Client: Which surface of the target does the binder cover?

Consultant: The target is a peptide ABC transporter substrate-binding protein from Cyanophyceae, possibly just one domain of it. The binder, a nanobody, lies along an exposed loop and reaches the helices and strands beside it. Every structure and binding effect here is a computed prediction, not a measurement.

Client: The target sequence is: MTTSFLANAFQTPTPSVSSSTPAEITSSREPVRVVIFGSKTGVNSTILTLYKLGFAQVNEWSPLLPSSNPGEFMSILVRYILRT

The starting nanobody, numbered sequentially along the chain, is: EVQLQASGGGFVQPGGSLRLSCAASGYTYSLRNVGWFRQAPGKEREFVSAIIDYGGVTTYYADSVKGRFTISRDNSKNTVYLQMNSLRAEDTATYYCAPAQPGGDVYDAEGYDYWGQGTQVTVSS

Computed backbone of the complex, before any changes:
């Protein structure tokens, strides 16, 4: 079972008139990566805080990965947003 | 839930090579985030390698296998491979693959679930 629907970013509502909507709705998506760096505890605590604030589900984040700094970890979230 | 099946083990002489395969069982499952672990009798499961794709593909290796093992993914076959070269007696173990879980340390077995059957690799003269 995947949770891909939980990974989608909340989109900004479009204007109410539909005259420009068909072309704008078909715009391609682009990825945005959000990265948290810190200790294991710090990264996981931040993910939980972001969950409580409604930013993302916990399972949208990558495993804890080593960063380029020794002893530092990171976790990555990918969002796909519409191109303007 | 999906279990990943490891295959391709066997008997090999020191210095030899084997390629292990990891595939999902039971239905189509996209193998994006997979780790390989191994377990010798009487020992804990130990991290070998992982391939992680979150907006880009990265690979991770235990120090004991760097330069000898290569993890890769063939998207057309939905299969992750572990190419093992320059095998040593110390590489003898049952090898498992499993999907990496959010929030877990990529190097720790506790960050993985849905363990399938392993494949035995024996390196002996």
């Amino acid at each position: 079972m995947t949770t891909s629907f939980l990974a989608n970013a909340f989109q900004t509502p479009t204007p109410s008139v539909s005259s420009s909507t068909p072309a704008e709705i078909t715009s391609s998506r682009e990825p945005v990566r959000v990265v948290i760096f810190g200790s294991k505890t710090g990264v996981n605590s931040t993910i939980l805080t972001l969950y409580k604030l409604g930013f993302a589900q916990v399972n949208e984040w990558s495993p804890l990965l080593p960063s380029s700094n020794p002893g530092e970890f990171m976790s990555i979230l990918v969002r796909y947003i519409l191109r303007t | 839930e999906v279990q990943l099946q490891a295959s391709g083990g066997g008997f090999v002489q020191p210095g030899g090579s084997l390629r292990l395969s990891c595939a999902a069982s039971g239905y189509t499952y996209s193998l994006r985030n997979v780790g390989w672990f191994r377990q010798a009798p009487g020992k804990e499961r130990e991290f070998v390698s992982a391939i992680i794709d979150y907006g880009g593909v990265t690979t991770y290796y235990a120090d004991s296998v760097k330069g000898r093992f290569t993890i890769s993914r063939d998207n057309s076959k939905n299969t992750v491979y572990l190419q093992m070269n320059s095998l040593r007696a110390e590489d003898t173990a049952t090898y498992y693959c499993a999907p990496a879980q959010p929030g877990g340390d990529v190097y720790d077995a506790e960050g993985y679930d849905y363990w399938g059957q392993g494949t035995q690799v024996t390196v002996s003269s």

What happens with Q101->M and P102->Q in its CDR3? Q101 grazes target P63, and P102 rests on target N59.

Consultant: The mutant performs on a par with the starting design in silico, so the start remains the current lead. The pose shifts, with M101 against target A7 and Q102 against target V58, N59 and W61. These contacts seem to replace the old ones without net gain.

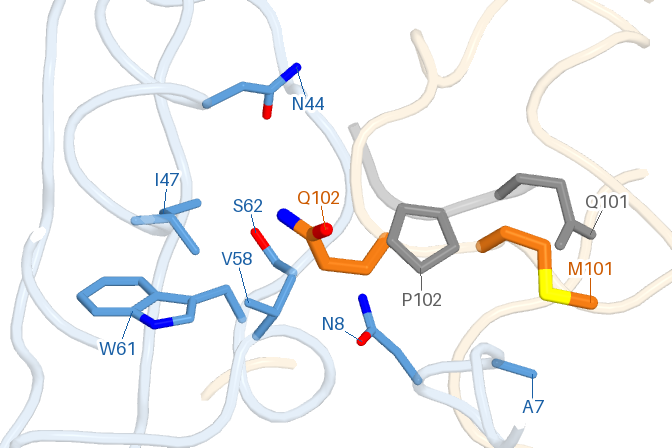
Q101->M and P102->Q near target A7, V58 and W61, with old side chains gray, new ones orange and target residues blue. These views use one predicted model apiece and draw its polar contacts as dashes; some don't hold up in repeat predictions, and the text doesn't count them.

Client: And Y27->F in CDR1, where the tyrosine has no consistent contact with the target?

Consultant: Predicted stability is essentially unchanged. The pose moves, but F27 finds no steady partner either, so the lost hydroxyl probably matters little.

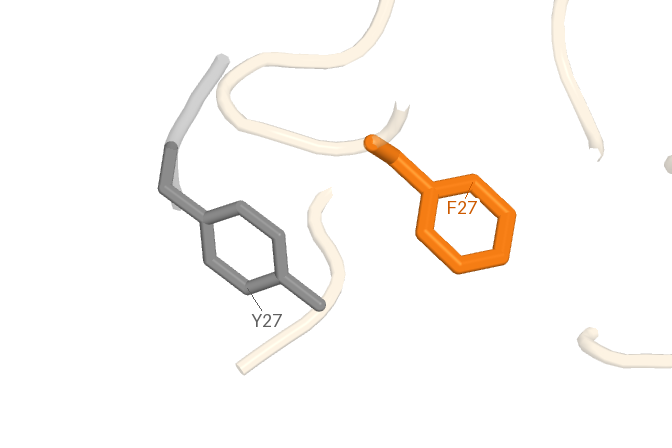
Y27->F, with the old binder overlaid on the new pose and no target residue close enough to draw.

Client: What about G55->L with V106->T? G55, in CDR2, skims target R33 and V78. V106, in CDR3, forms a backbone-to-backbone hydrogen bond with target L64 and packs against target L65.

Consultant: The pair is predicted to destabilize the complex, and no reliable pose emerges. Leucine may crowd the target's strands, while threonine brings a hydroxyl to a greasy contact. Either could be responsible.

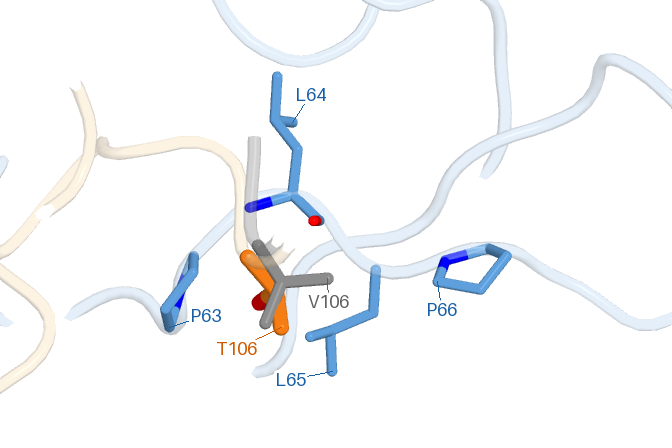
V106->T overlaid on the earlier pose, beside target L64, L65 and P66.

Client: Take G103->H with V106->F. The backbone of G103 hydrogen-bonds to target N44, and V106 lies along target L64 and L65.

Consultant: This mutant underperforms the current lead in silico, and its placement is uncertain. Two rings may be hard to fit where CDR3 runs so close to the target's backbone.

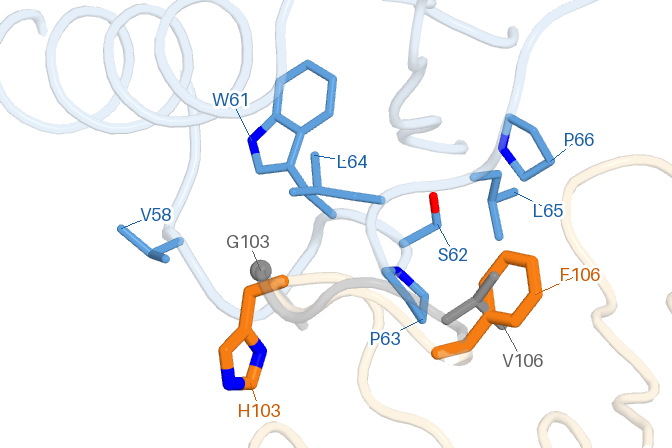
G103->H and V106->F overlaid on the earlier pose, near target V58, L64 and L65.

Client: How about P102->H and V106->G, replacing the residues on target N59 and L65?

Consultant: Together they are predicted to destabilize the complex, leaving no trustworthy pose. Losing proline and gaining glycine could both loosen CDR3, and glycine has no side chain to lay against L65.

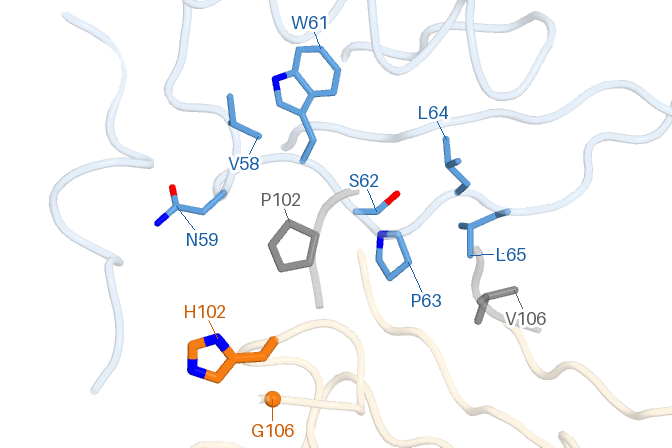
P102->H and V106->G overlaid on the earlier pose, near target N59, L64 and L65.

Client: In CDR3, A100 touches target P63 and Y107 touches target P66. What do A100->W and Y107->L do?

Consultant: The mutant underperforms in silico and cannot be placed with confidence. Tryptophan may be too large for alanine's spot, and leucine gives up an aromatic face, which often suits proline.

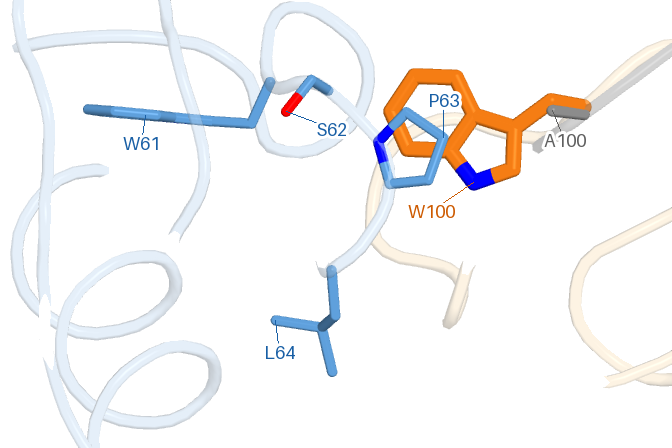
A100->W overlaid on the earlier pose, near target W61, S62 and P63.

Client: And A100->H alone, at that same contact with target P63?

Consultant: It too is predicted to destabilize the complex, with no dependable pose. This time the effect belongs to position 100. Taken with the tryptophan mutant, it suggests there is little room against P63.

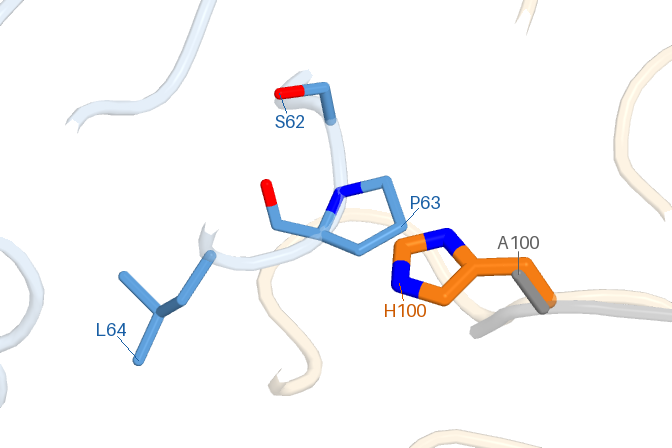
A100->H overlaid on the earlier pose, beside target S62, P63 and L64.

Client: What of Y54->W in CDR2? The tyrosine's backbone hydrogen-bonds to target R33, and it packs against target W61, S62 and I76.

Consultant: The mutant roughly matches the current lead in silico and is not kept. In a shifted pose, W54 hydrogen-bonds to the backbone of target E60 and I76 and covers target E60 through P63 as well as I76. The R33 bond is gone, which may offset the wider coverage.

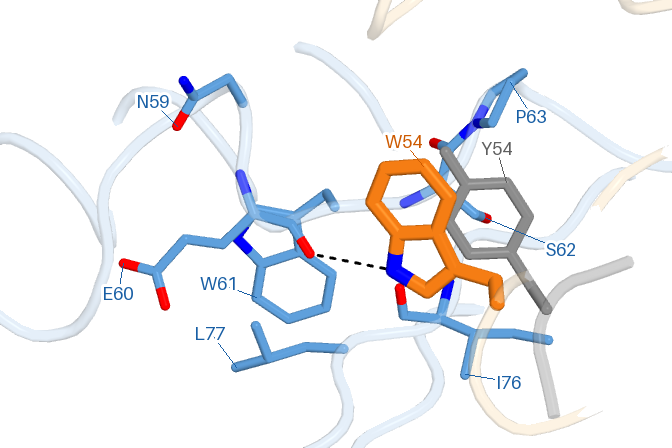
Y54->W among target E60, W61, S62, P63 and I76.

Client: Consider I52->M with G103->E. I52, in CDR2, leans on target L65, and G103 bonds to target N44.

Consultant: The prediction is a destabilized complex with no well-defined pose. Glutamate would put a charge near target V58 and L64, and methionine is floppier than isoleucine, but their effects cannot be separated.

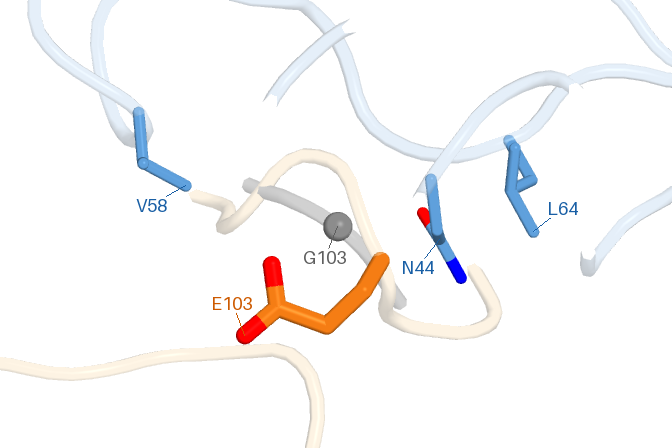
G103->E near target N44, V58 and L64.

Client: And G55->F with D108->P? G55 brushes target R33 and V78, while D108, in CDR3, has no steady partner.

Consultant: This pair underperforms in silico and yields no credible pose. The phenyl ring might collide with the target's strands, or proline might distort CDR3.

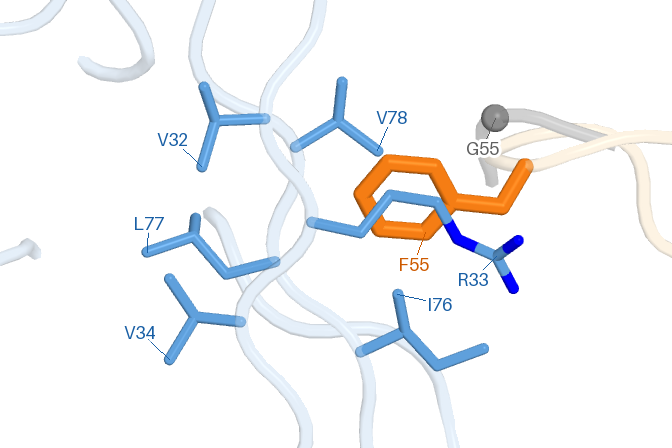
G55->F overlaid on the earlier pose, near target R33, I76 and V78.

Client: What does G55->Q do by itself, beside target R33 and V78?

Consultant: On its own it is predicted to destabilize the complex, and the pose is again unresolved. Leucine, phenylalanine and glutamine all appear in underperforming mutants here, so the site probably needs glycine's small size or backbone freedom.

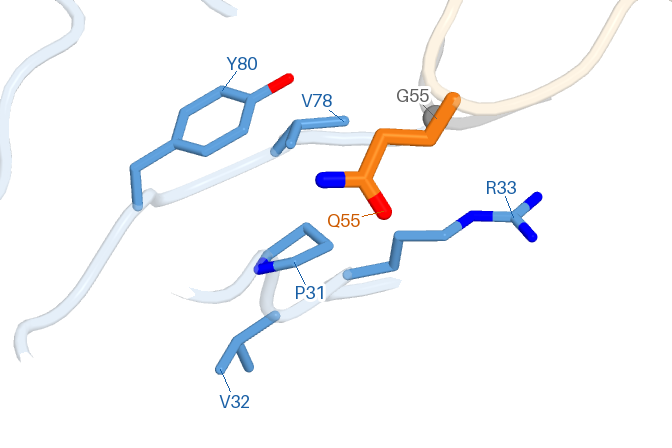
G55->Q overlaid on the earlier pose, near target R33, V78 and Y80.

Client: Suppose we combine P102->I and G103->S, at the contacts with target N59 and N44?

Consultant: The combination underperforms in silico, with no convincing placement. Replacing both proline and glycine may reshape this turn, though there are no contacts to confirm that.

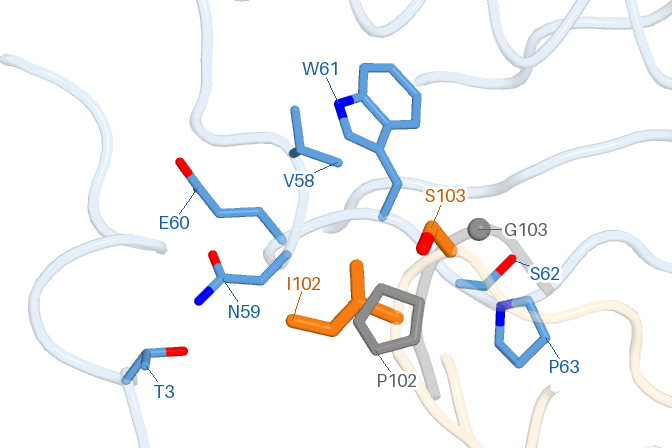
P102->I and G103->S overlaid on the earlier pose, near target V58, N59 and W61.

Client: How about Y54->T with D105->G? Y54 contacts target R33, W61, S62 and I76, and D105, in CDR3, packs against target K40 and forms a salt bridge with it.

Consultant: This mutant outperforms by a wide margin in silico and becomes the current lead. T54 keeps the backbone bond to R33 and the packing on I76, while G105 loses the salt bridge and only grazes target L64. The pose shifts, and binder P102 gains target V58. A smaller residue at 54 may let the nanobody settle better, but neither mutation can take sole credit.

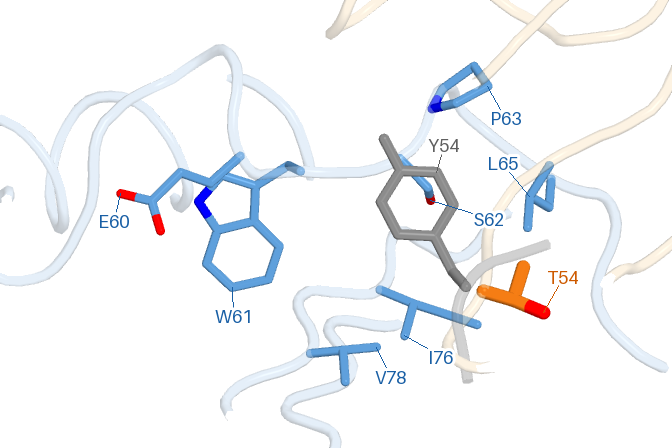
Y54->T near target W61, S62 and I76.

Client: On that background, what about P102->Q with V106->T? P102 now sits on target V58 and N59, and V106 still meets target L64 and L65.

Consultant: They are predicted to destabilize the complex relative to the current lead. In a shifted pose, Q102 packs on target V58 and W61 and hydrogen-bonds to the backbone of target S62. T106 keeps the backbone pairing with L64 and adds another bond to that backbone, but loses L65. The added polar bonds apparently do not repay the lost packing.

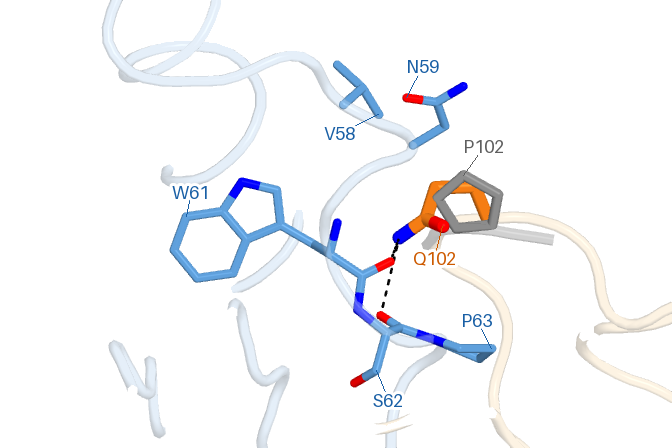
P102->Q near target V58, N59, W61 and S62.

Client: And G103->L, where glycine offers only its backbone bond to target N44?

Consultant: Leucine is predicted to stabilize the complex, and this mutant is the new current lead. The pose adjusts, the backbone bond survives, and the side chain packs against target N44, I47 and V58. It probably fills a largely hydrophobic patch that glycine leaves vacant. Histidine, glutamate and serine may suit that patch less well, although each came with a second mutation.

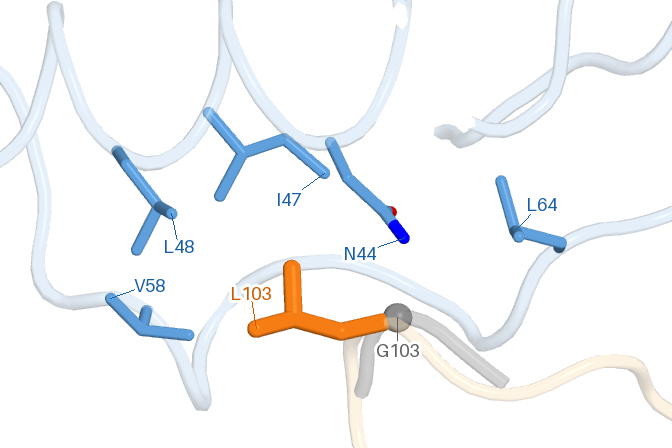
G103->L among target N44, I47, L48 and V58.

Client: What happens with G105->D and D113->A? G105 lightly touches target L64, and D113, also in CDR3, makes no lasting contact.

Consultant: The mutant outperforms in silico and takes over as the current lead. D105 restores the salt bridge to target K40, and as the pose shifts, binder L103 also reaches target L48. The charge pair is a plausible reason, though A113, which still has no steady contact, could act indirectly. This also hints that the earlier large gain owes more to T54 than to G105.

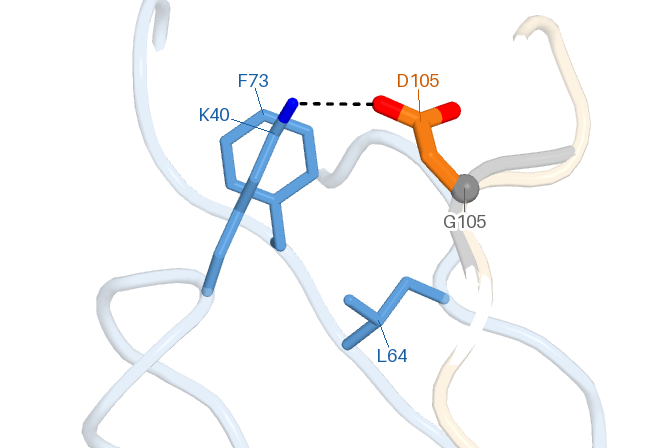
G105->D near target K40, L64 and F73, with the old binder overlaid on the new pose.

Client: What about D53->G with V106->N? D53, in CDR2, is just within reach of target S62, and V106 holds target L64 and L65.

Consultant: That mutant underperforms badly in silico, and no reliable pose remains. Asparagine is a poor match for L65, and glycine may slacken CDR2. Every replacement of V106 comes in an underperforming mutant, but always with a partner mutation.

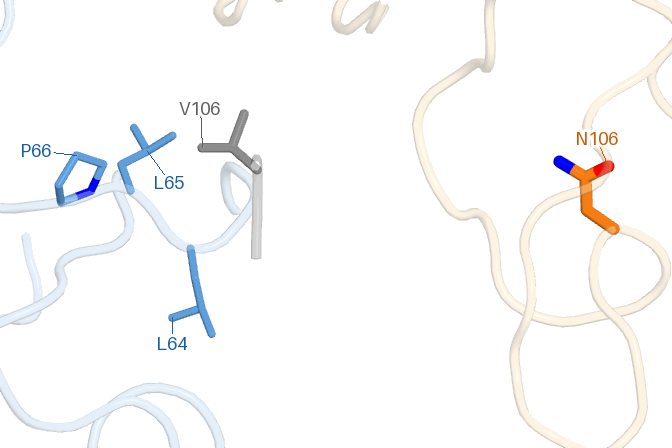
V106->N overlaid on the earlier pose, beside target L64, L65 and P66.

Client: And P102->M, where proline packs against target V58 and N59?

Consultant: It is predicted to destabilize the complex severely. M102 touches the same two residues, yet the pose shifts and binder T54 loses its backbone bond to target R33. Proline may help set the loop's shape, although the neutral Q101->M and P102->Q pair shows that it is not indispensable in every setting.

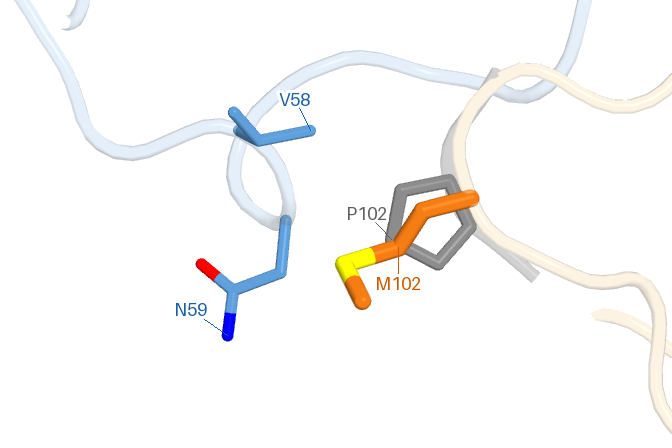
P102->M beside target V58 and N59.

Client: Which design comes out best overall?

Consultant: The one carrying Y54->T, G103->L and D113->A, with position 105 back at its original aspartate. It far outperforms the start in silico, and its interface is predicted with confidence.

Its sequence is: EVQLQASGGGFVQPGGSLRLSCAASGYTYSLRNVGWFRQAPGKEREFVSAIIDTGGVTTYYADSVKGRFTISRDNSKNTVYLQMNSLRAEDTATYYCAPAQPLGDVYDAEGYAYWGQGTQVTVSS

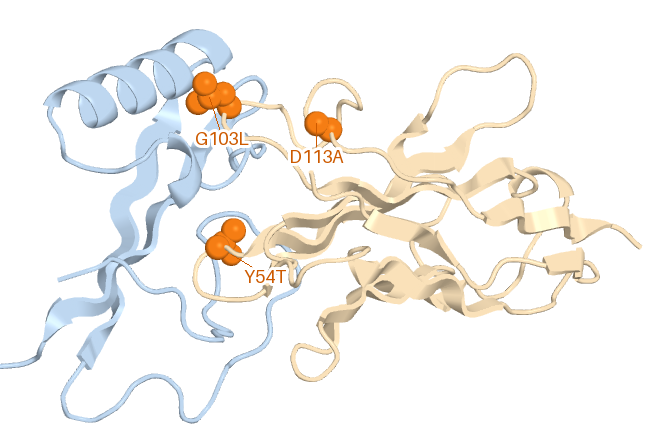
The whole final complex, with the target pale blue, the binder pale orange and side chains that differ from the start as orange spheres.

Client: So what does this target want from a binder?

Consultant: The predictions favor a CDR3 that pairs its backbone with target L64, through binder G104 and V106, surrounded by close packing. Binder N33, I52 and a small A100 meet target P63. Binder I52, V106 and framework Y60 cover target L65, while the aromatic Y60 and Y107 meet target P66.

Toward the helices, they favor proline at binder 102, on target V58 and N59, and a hydrophobic leucine at 103, against target I47, L48 and V58, with its backbone bonded to target N44. Acidic side chains at binder 105 and 108 pair with target K40. By the strands, they favor a compact threonine at binder 54, bonded to target R33 and packed on target I76, followed by glycine at 55.

They argue against side chains at binder 55, bulk at 100 and methionine at 102, and, less firmly, against replacing V106 or trading hydrophobic packing for extra hydrogen bonds.